Mutating a nanobody against S100 beta

Target, S100 calcium binding protein beta (neural) from Cyprinodontiformes: MSELENAMATIIAVFQKYSEREGDKHKLKKSELKDLLHDELPDLMAHVKDQSTLDSLMESLDADGDSECNFQEFMTFVSVVTACCHEFFEHEDE

Starting nanobody, numbered sequentially along the chain: QVQLQESGGGLVQAGGSLRLSCAASGSSDLILRMGWYRQAPGKQREFVAISFLELERSAGSVKGRFTISRDNAKNTVYLQMNSLEPEDTAVYYCNVRLITGEYWGQGTQVTVSA

Here is the predicted structure of the unmutated complex.
């Protein structure tokens, strides 16, 4: 399995690790998403100092207002954050 | 859906200061990245400053003179421009990235006279 295929499988496995805890095993509730962000993205979250920013991020991932995050919404988040990180690093030496 | 309102541009003498504002409306979603870009006549649009979450970066040509900041409660990003030079003359564009999409302002003219 290629490096990219392994990365994709890892993203899926991480989502399932938290979504399978309680309730709908195919969705992340707010508490599960919060745990995922802190445990799996600690370096990113270290740059989020304001609790209101974290609360806003959690609300943005709930696009349909059901207080849960499905896999498509999670993948959109991963995509957007990765693109933002990539852009930010492009300016590192400016 | 999302609308950006830019303000604060204008004419200023070299050495002067301006503060640009960009207010986002039409969504309560978190703005993940806010940025300022500029385009002088006959040139490509160039990076000026970005804020990603709470991290900030600026272009080398404006470092130390321009400061980006944000007010998440107002969904507003600012660009404080100090020690302006004629070479800073350009149309300045606000850019925001939400989970749902990327949006650009209409641009605001900044003109720095010698």
């Amino acid at each position: 399995m290629s490096e990219l295929e392994n990365a994709m499988a890892t993203i899926i496995a991480v989502f399932q690790k938290y979504s399978e805890r309680e309730g709908d095993k195919h969705k992340l509730k707010k508490s599960e998403l919060k745990d995922l962000l802190h445990d799996e993205l600690p370096d990113l979250m270290a740059h989020v100092k304001d609790q209101s920013t974290l609360d806003s991020l959690m609300e943005s991932l709930d696009a349909d207002g059901d207080s849960e995050c499905n896999f498509q919404e999670f993948m959109t988040f991963v995509s957007v954050v990765t693109a933002c990180c990539h852009e930010f690093f492009e300016h590192e030496d400016e | 859906q999302v609308q950006l309102q830019e303000s604060g541009g204008g004419l200023v003498q070299a050495g002067g200061s301006l503060r640009l504002s960009c207010a986002a409306s039409g969504s309560s979603d978190l703005i993940l990245r806010m940025g300022w870009y500029r385009q002088a006549p006959g040139k490509q649009r160039e990076f000026v400053a970005i804020s990603f979450l709470e991290l900030e970066r600026s272009a080398g040509s404006v470092k130390g003179r321009f400061t980006i900041s944000r007010d998440n409660a107002k969904n507003t990003v600012y660009l404080q421009m100090n020690s302006l030079e004629p070479e800073d003359t350009a149309v300045y564009y606000c850019n925001v990235r939400l989970i749902t999409g990327e949006y650009w302002g209409q641009g605001t003219q900044v003109t720095v006279s010698a």

All structures and outcomes here are computed predictions, unconfirmed by experiment.

1. Problem: Following D to E at position 29 (CDR1) and F to W at position 52 (CDR2), how does predicted binding compare with the reference, initially the starting nanobody? Solution: It is worse. Binder D29 originally rests against target S60, and F52 against L44, C84, C85 and F88. Both replacements are larger, but the variant cannot be placed reliably, leaving the cause open.

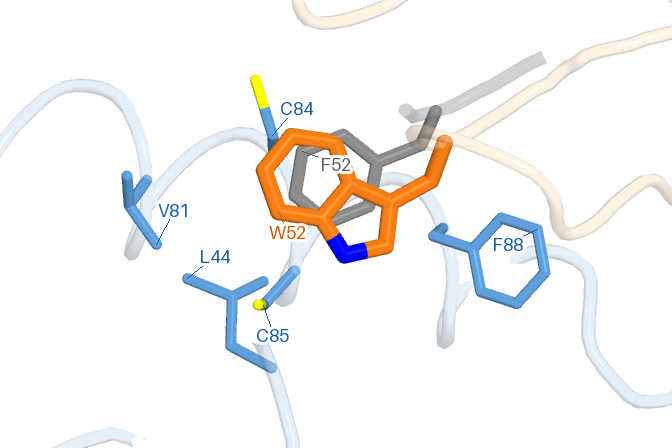
F to W at position 52 near target L44, C84 and F88, with the old side chain gray, the new orange and target residues blue. These views use one predicted model apiece and draw its polar contacts as dashes; only those that persist from model to model count as bonds in the text.

2. Problem: Describe the change in predicted affinity from L to H at position 30 (CDR1) and R to W at position 57 (CDR2). Solution: It falls. In the reference, L30 lies against target T53, S56 and L57, and R57 against F88 and H91. Rings may fit poorly where these nonaromatic chains sit, though the new pose is too uncertain to tell.

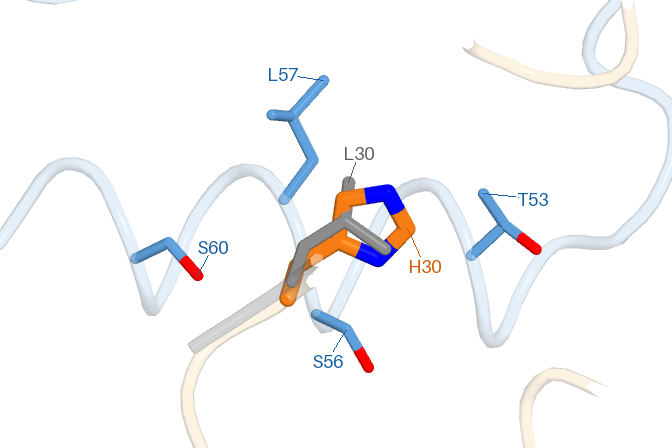
L to H at position 30 near target T53, S56, L57 and S60.

3. Problem: With F to R at position 52 and E to G at position 56, both in CDR2, would you expect a stronger or weaker binder? Solution: Much weaker, by prediction. Binder E56 only grazes target F88, whereas F52 occupies a hydrophobic patch. Burying a charge there is plausibly costly, and glycine may loosen the loop, but no dependable pose emerges.

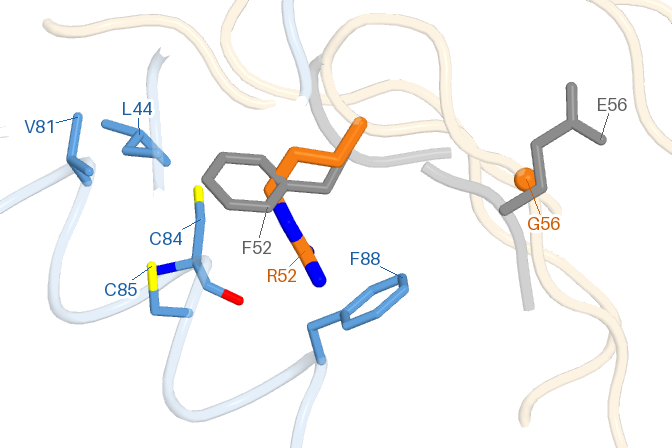
The mutations at 52 and 56, laid onto the earlier pose, near target L44, C84 and F88.

4. Problem: Indicate whether L to I at position 30 with L to K at position 53 (CDR2) raises, lowers or preserves predicted binding. Solution: It lowers it greatly. Binder L53 touches target L44 and V48, nonpolar neighbors likely to disfavor lysine. With the placement uncertain, the altered branching at position 30 cannot be excluded as a cause.

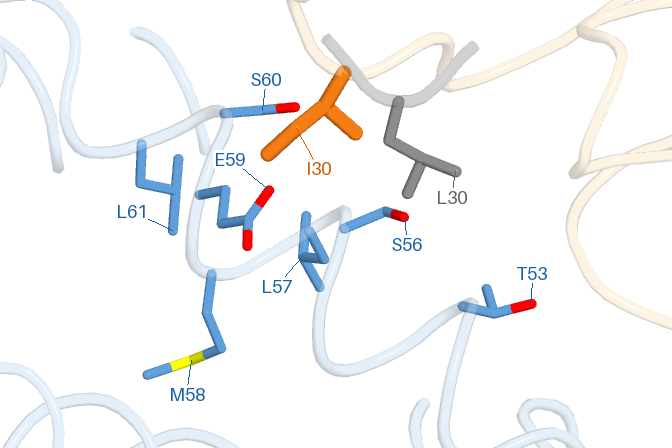
L to I at position 30, laid onto the earlier pose, near target S56, L57 and S60.

5. Problem: Following D to T at position 29 and L to M at position 30, how does predicted binding compare? Solution: It is comparable, and the reference stays. Binder T29 just brushes target S60. M30 loses target T53 but keeps S56, L57 and the backbone hydrogen bond to S60, so a flexible hydrophobic chain seems an adequate substitute.

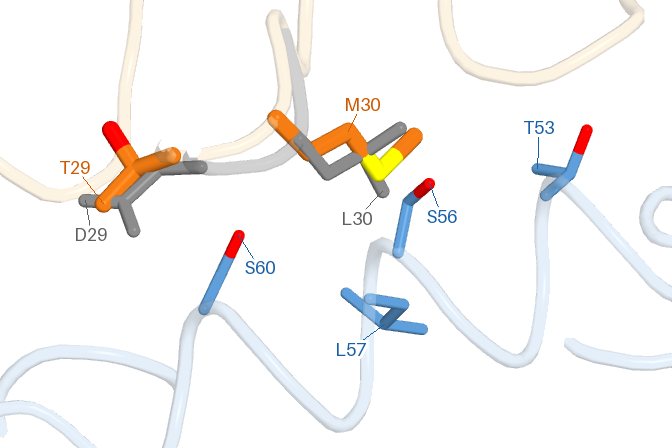
The mutations at 29 and 30 near target T53, S56, L57 and S60.

6. Problem: What happens to predicted affinity with E to D at position 54 (CDR2) and I to L at position 99 (CDR3)? Solution: It rises, and both mutations enter the reference. Binder E54 bonds to the backbone of target K49 and D50, but sits near D50's like charge. The shorter D54 avoids this, forming a hydrogen bond with H47 and a salt bridge with K49. L99 keeps target L61 and F77 and adds S60 and V80. Either mutation could account for the gain.

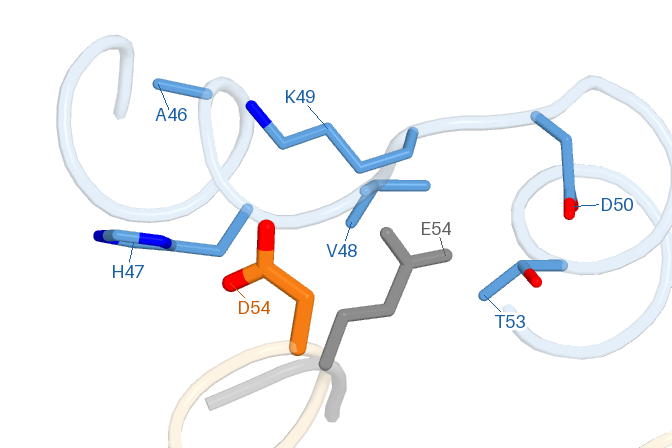
E to D at position 54 near target H47, K49 and D50.

7. Problem: Would D to V at position 54 with L to N at position 99 give a stronger or weaker predicted binder? Solution: Far weaker. Valine cannot make the salt bridge to target K49, and asparagine brings a polar amide to the site of L61, F77 and V80. Both mismatches are inferred, since the model finds no convincing pose.

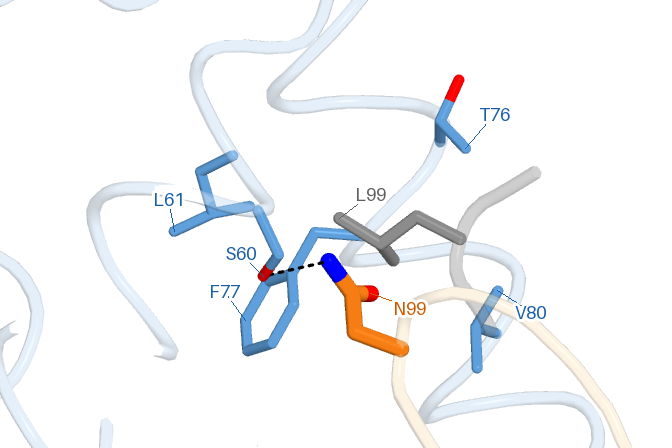
L to N at position 99 near target L61, F77 and V80.

8. Problem: Does D to S at position 29 with F to W at position 52 raise, lower or preserve predicted binding? Solution: It lowers it. Binder S29 scarcely reaches target S60. W52 adds target V81 and F88 to its contacts, yet the hydrogen bonds from binder Y37 to target E87 and binder D54 to target H47 disappear. The larger ring may displace its neighbors.

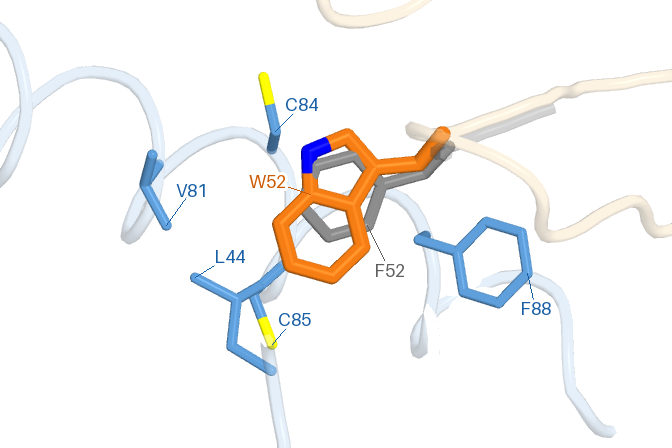
F to W at position 52 near target V81, C84, C85 and F88.

9. Problem: Following D to L at position 29 and R to H at position 97 (CDR3), how does predicted binding compare? Solution: It is worse. Binder L29 gives up target S60 for a glancing touch on S56, while the shorter H97 keeps C84 but loses V80. Binder L30's backbone bond to S60 also goes, suggesting a poorer seat for CDR1.

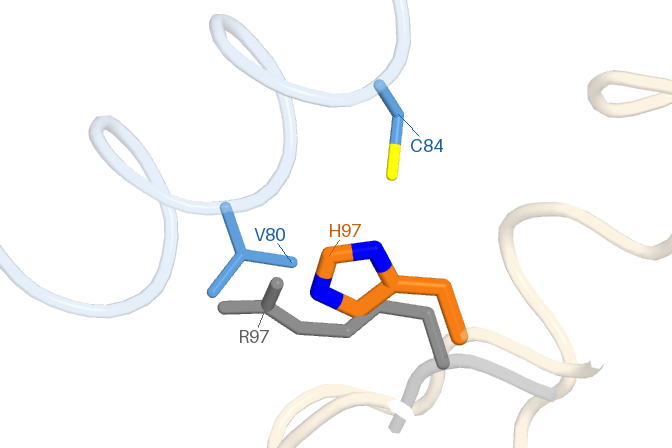
R to H at position 97 near target V80 and C84.

10. Problem: Describe the change in predicted affinity from R to Y at position 97 and L to Q at position 98, both in CDR3. Solution: It falls. Binder R97 lies along target V80 and C84, which L98 hardly reaches, only skimming V80. A rigid ring may replace arginine poorly, but the pose is too doubtful to separate the mutations.

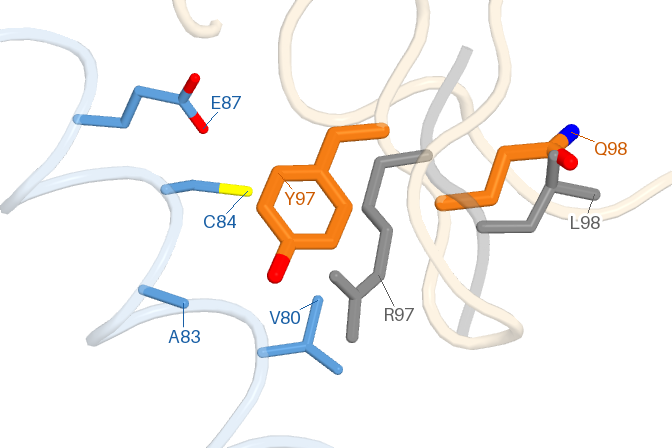
The mutations at 97 and 98 near target V80, C84 and E87.

11. Problem: With D to S at position 29 and D to N at position 54, would you expect stronger or weaker binding? Solution: Weaker, by prediction. Binder N54 keeps aspartate's shape without its charge, and loses the bonds to target H47 and K49. The charge probably matters, although S29 also makes only faint contact and binder L30 loses target T53 and S56.

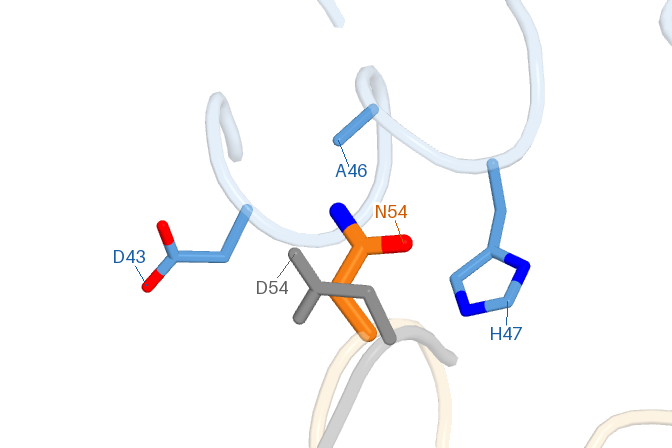
D to N at position 54 near target D43, A46 and H47, with the old binder laid onto the new pose.

12. Problem: Indicate how D to S at position 29 with L to V at position 53 affects predicted binding. Solution: It lowers it. Binder S29 again only brushes target S60. The shorter V53 retains target H47 and V48 but misses L44, and neighboring D54 loses its hydrogen bond and salt bridge. Leucine's reach may help position this loop.

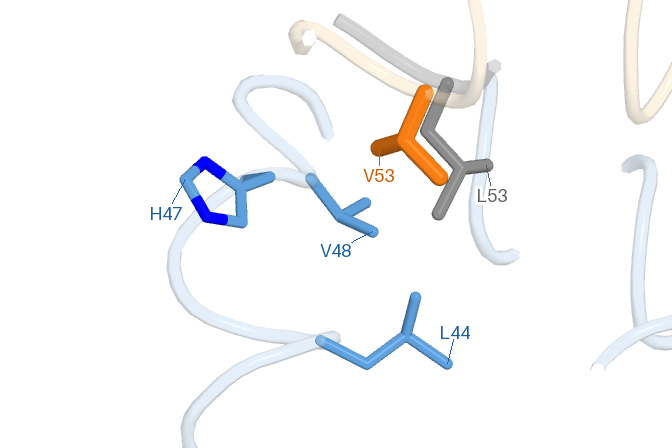
L to V at position 53 near target L44, H47 and V48.

13. Problem: Following R to T at position 33 (CDR1) and E to T at position 56, how does predicted binding compare? Solution: It is better, and both mutations are carried forward. Binder T33 trades a salt bridge with target E87 for contact with C84, while position 56 still only grazes F88. Binder S28 and L30 gain backbone hydrogen bonds to target S56, and binder L32 reaches V81. The smaller residues may let CDR1 settle closer.

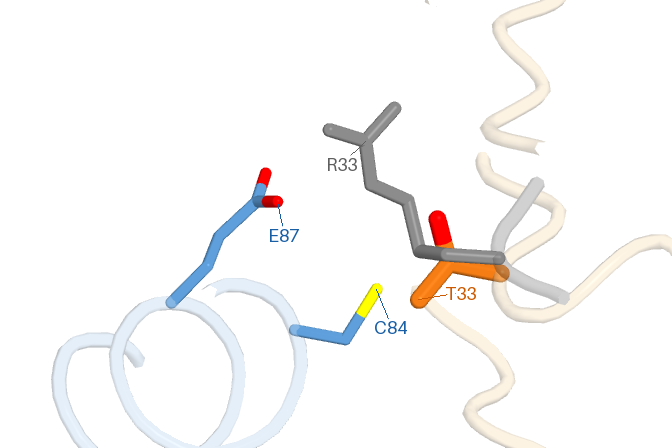
R to T at position 33 near target C84 and E87.

14. Problem: What happens to predicted affinity with F to I at position 52 and L to M at position 55 (CDR2)? Solution: It falls. Binder I52 still meets target C84, C85 and F88, and M55 keeps leucine's partners, H47 and F88. These contacts do not explain the drop, though isoleucine may fill the patch less fully.

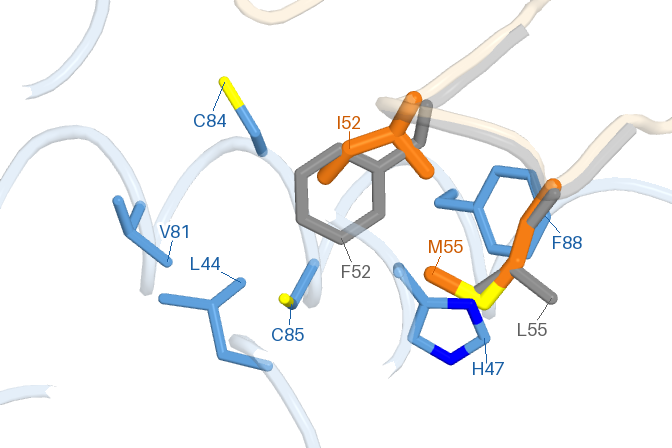
The mutations at 52 and 55 near target H47, C84, C85 and F88.

15. Problem: Would S to N at position 28 (CDR1) with L to M at position 55 give a stronger or weaker predicted binder? Solution: Stronger, and this becomes the reference. Binder N28 keeps the backbone bond to target S56, and M55 keeps H47 and F88, so the contacts leave the gain unexplained. Methionine's presence here points to I52 as the likelier liability in variant 14.

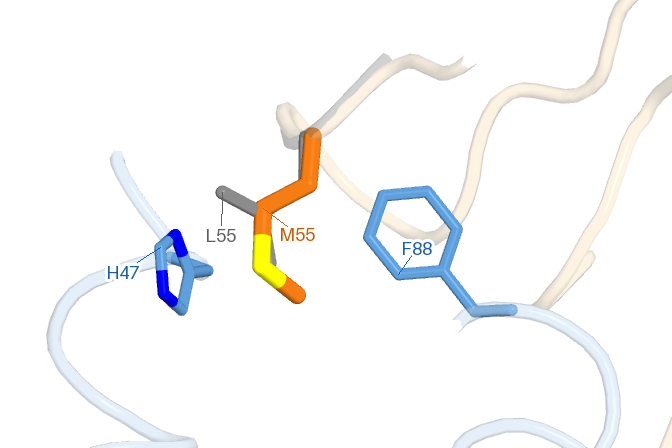
L to M at position 55 near target H47 and F88.

16. Problem: Does I to N at position 50 (CDR2) with M to Y at position 55 raise, lower or preserve predicted binding? Solution: It lowers it sharply. Binder N50 still touches target F88, but offers that ring a polar group. Y55 leaves target H47 and hydrogen bonds to D43, while binder L30 loses its backbone bond to S56. The new bond apparently fails to offset the rearrangement.

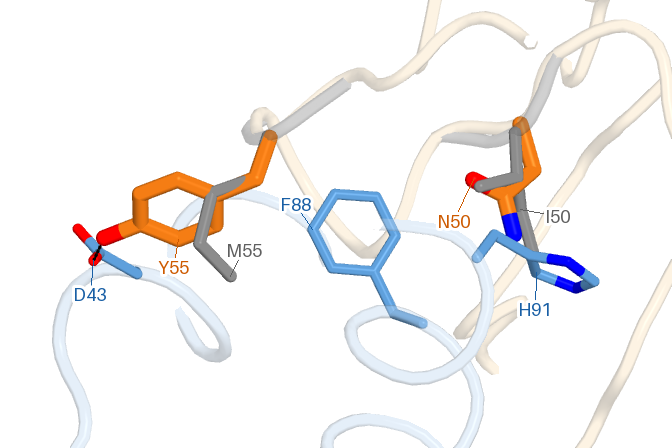
The mutations at 50 and 55 near target D43, F88 and H91, with the old binder laid onto the new pose.

17. Problem: Following M to Y at position 55 and R to Y at position 97, how does predicted binding compare? Solution: It is far worse. In the current reference, binder R97 forms a salt bridge with target E87. Y97 substitutes a hydrogen bond and loses V80. Y55 again swaps target H47 for D43, and the same CDR1 contacts vanish, casting suspicion on this shared mutation.

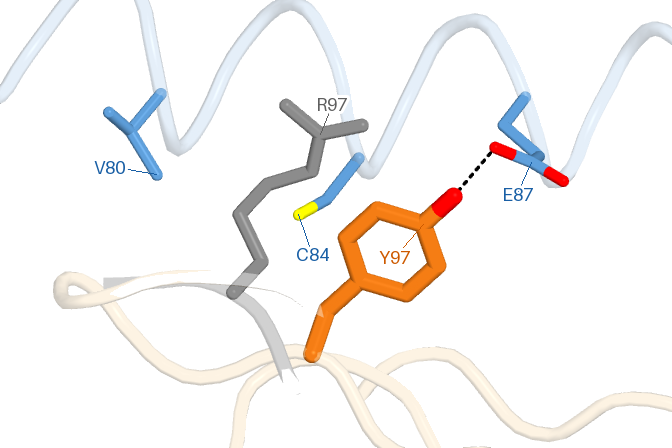
R to Y at position 97 near target V80, C84 and E87.

18. Problem: Describe the change in predicted affinity from D to T at position 54 and M to V at position 55. Solution: It falls steeply. Binder T54 hydrogen bonds to target D43 in place of H47 and loses the K49 salt bridge, while V55 retains only F88. The pose shifts and CDR1 contacts change, suggesting that the original pair anchors the nanobody.

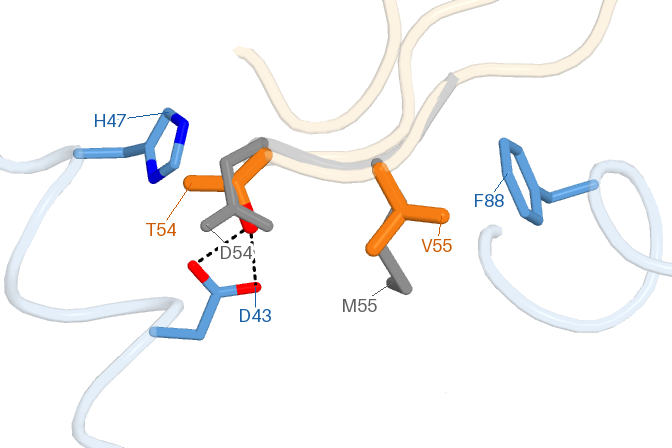
The mutations at 54 and 55 near target D43, H47 and F88, with the old binder laid onto the new pose.

The best design is variant 15, which also carries the mutations of variants 6 and 13. It is predicted to bind far better than the start, with moderate confidence in its interface.

Final sequence: QVQLQESGGGLVQAGGSLRLSCAASGSNDLILTMGWYRQAPGKQREFVAISFLDMTRSAGSVKGRFTISRDNAKNTVYLQMNSLEPEDTAVYYCNVRLLTGEYWGQGTQVTVSA

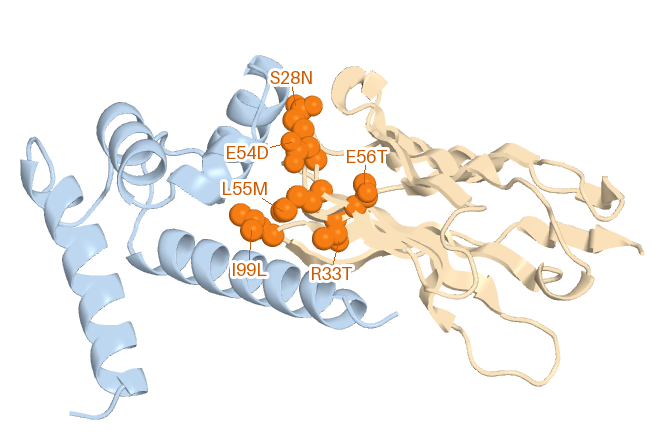
The final complex, with the target pale blue, the binder pale orange and side chains that differ from the start as orange spheres.

Because the mutations come in pairs, individual preferences are inferences. The predictions favor hydrophobic side chains of well-matched size on the target's helices: binder F52 against target C84, C85 and F88, L53 against L44, M55 between H47 and F88, I50 against F88, and L99 against F77 and V80. Around this core they favor binder D54 paired with target H47 and K49, and R97 with E87. CDR1 does best with backbone bonds to target S56 and S60, leucine or methionine at position 30, and a small threonine at 33.

The predictions disfavor polar or charged residues at binder positions 50, 52, 53 and 99, tryptophan or isoleucine at 52, valine at 53, a neutral residue at 54, tyrosine or valine at 55, and rings at 97.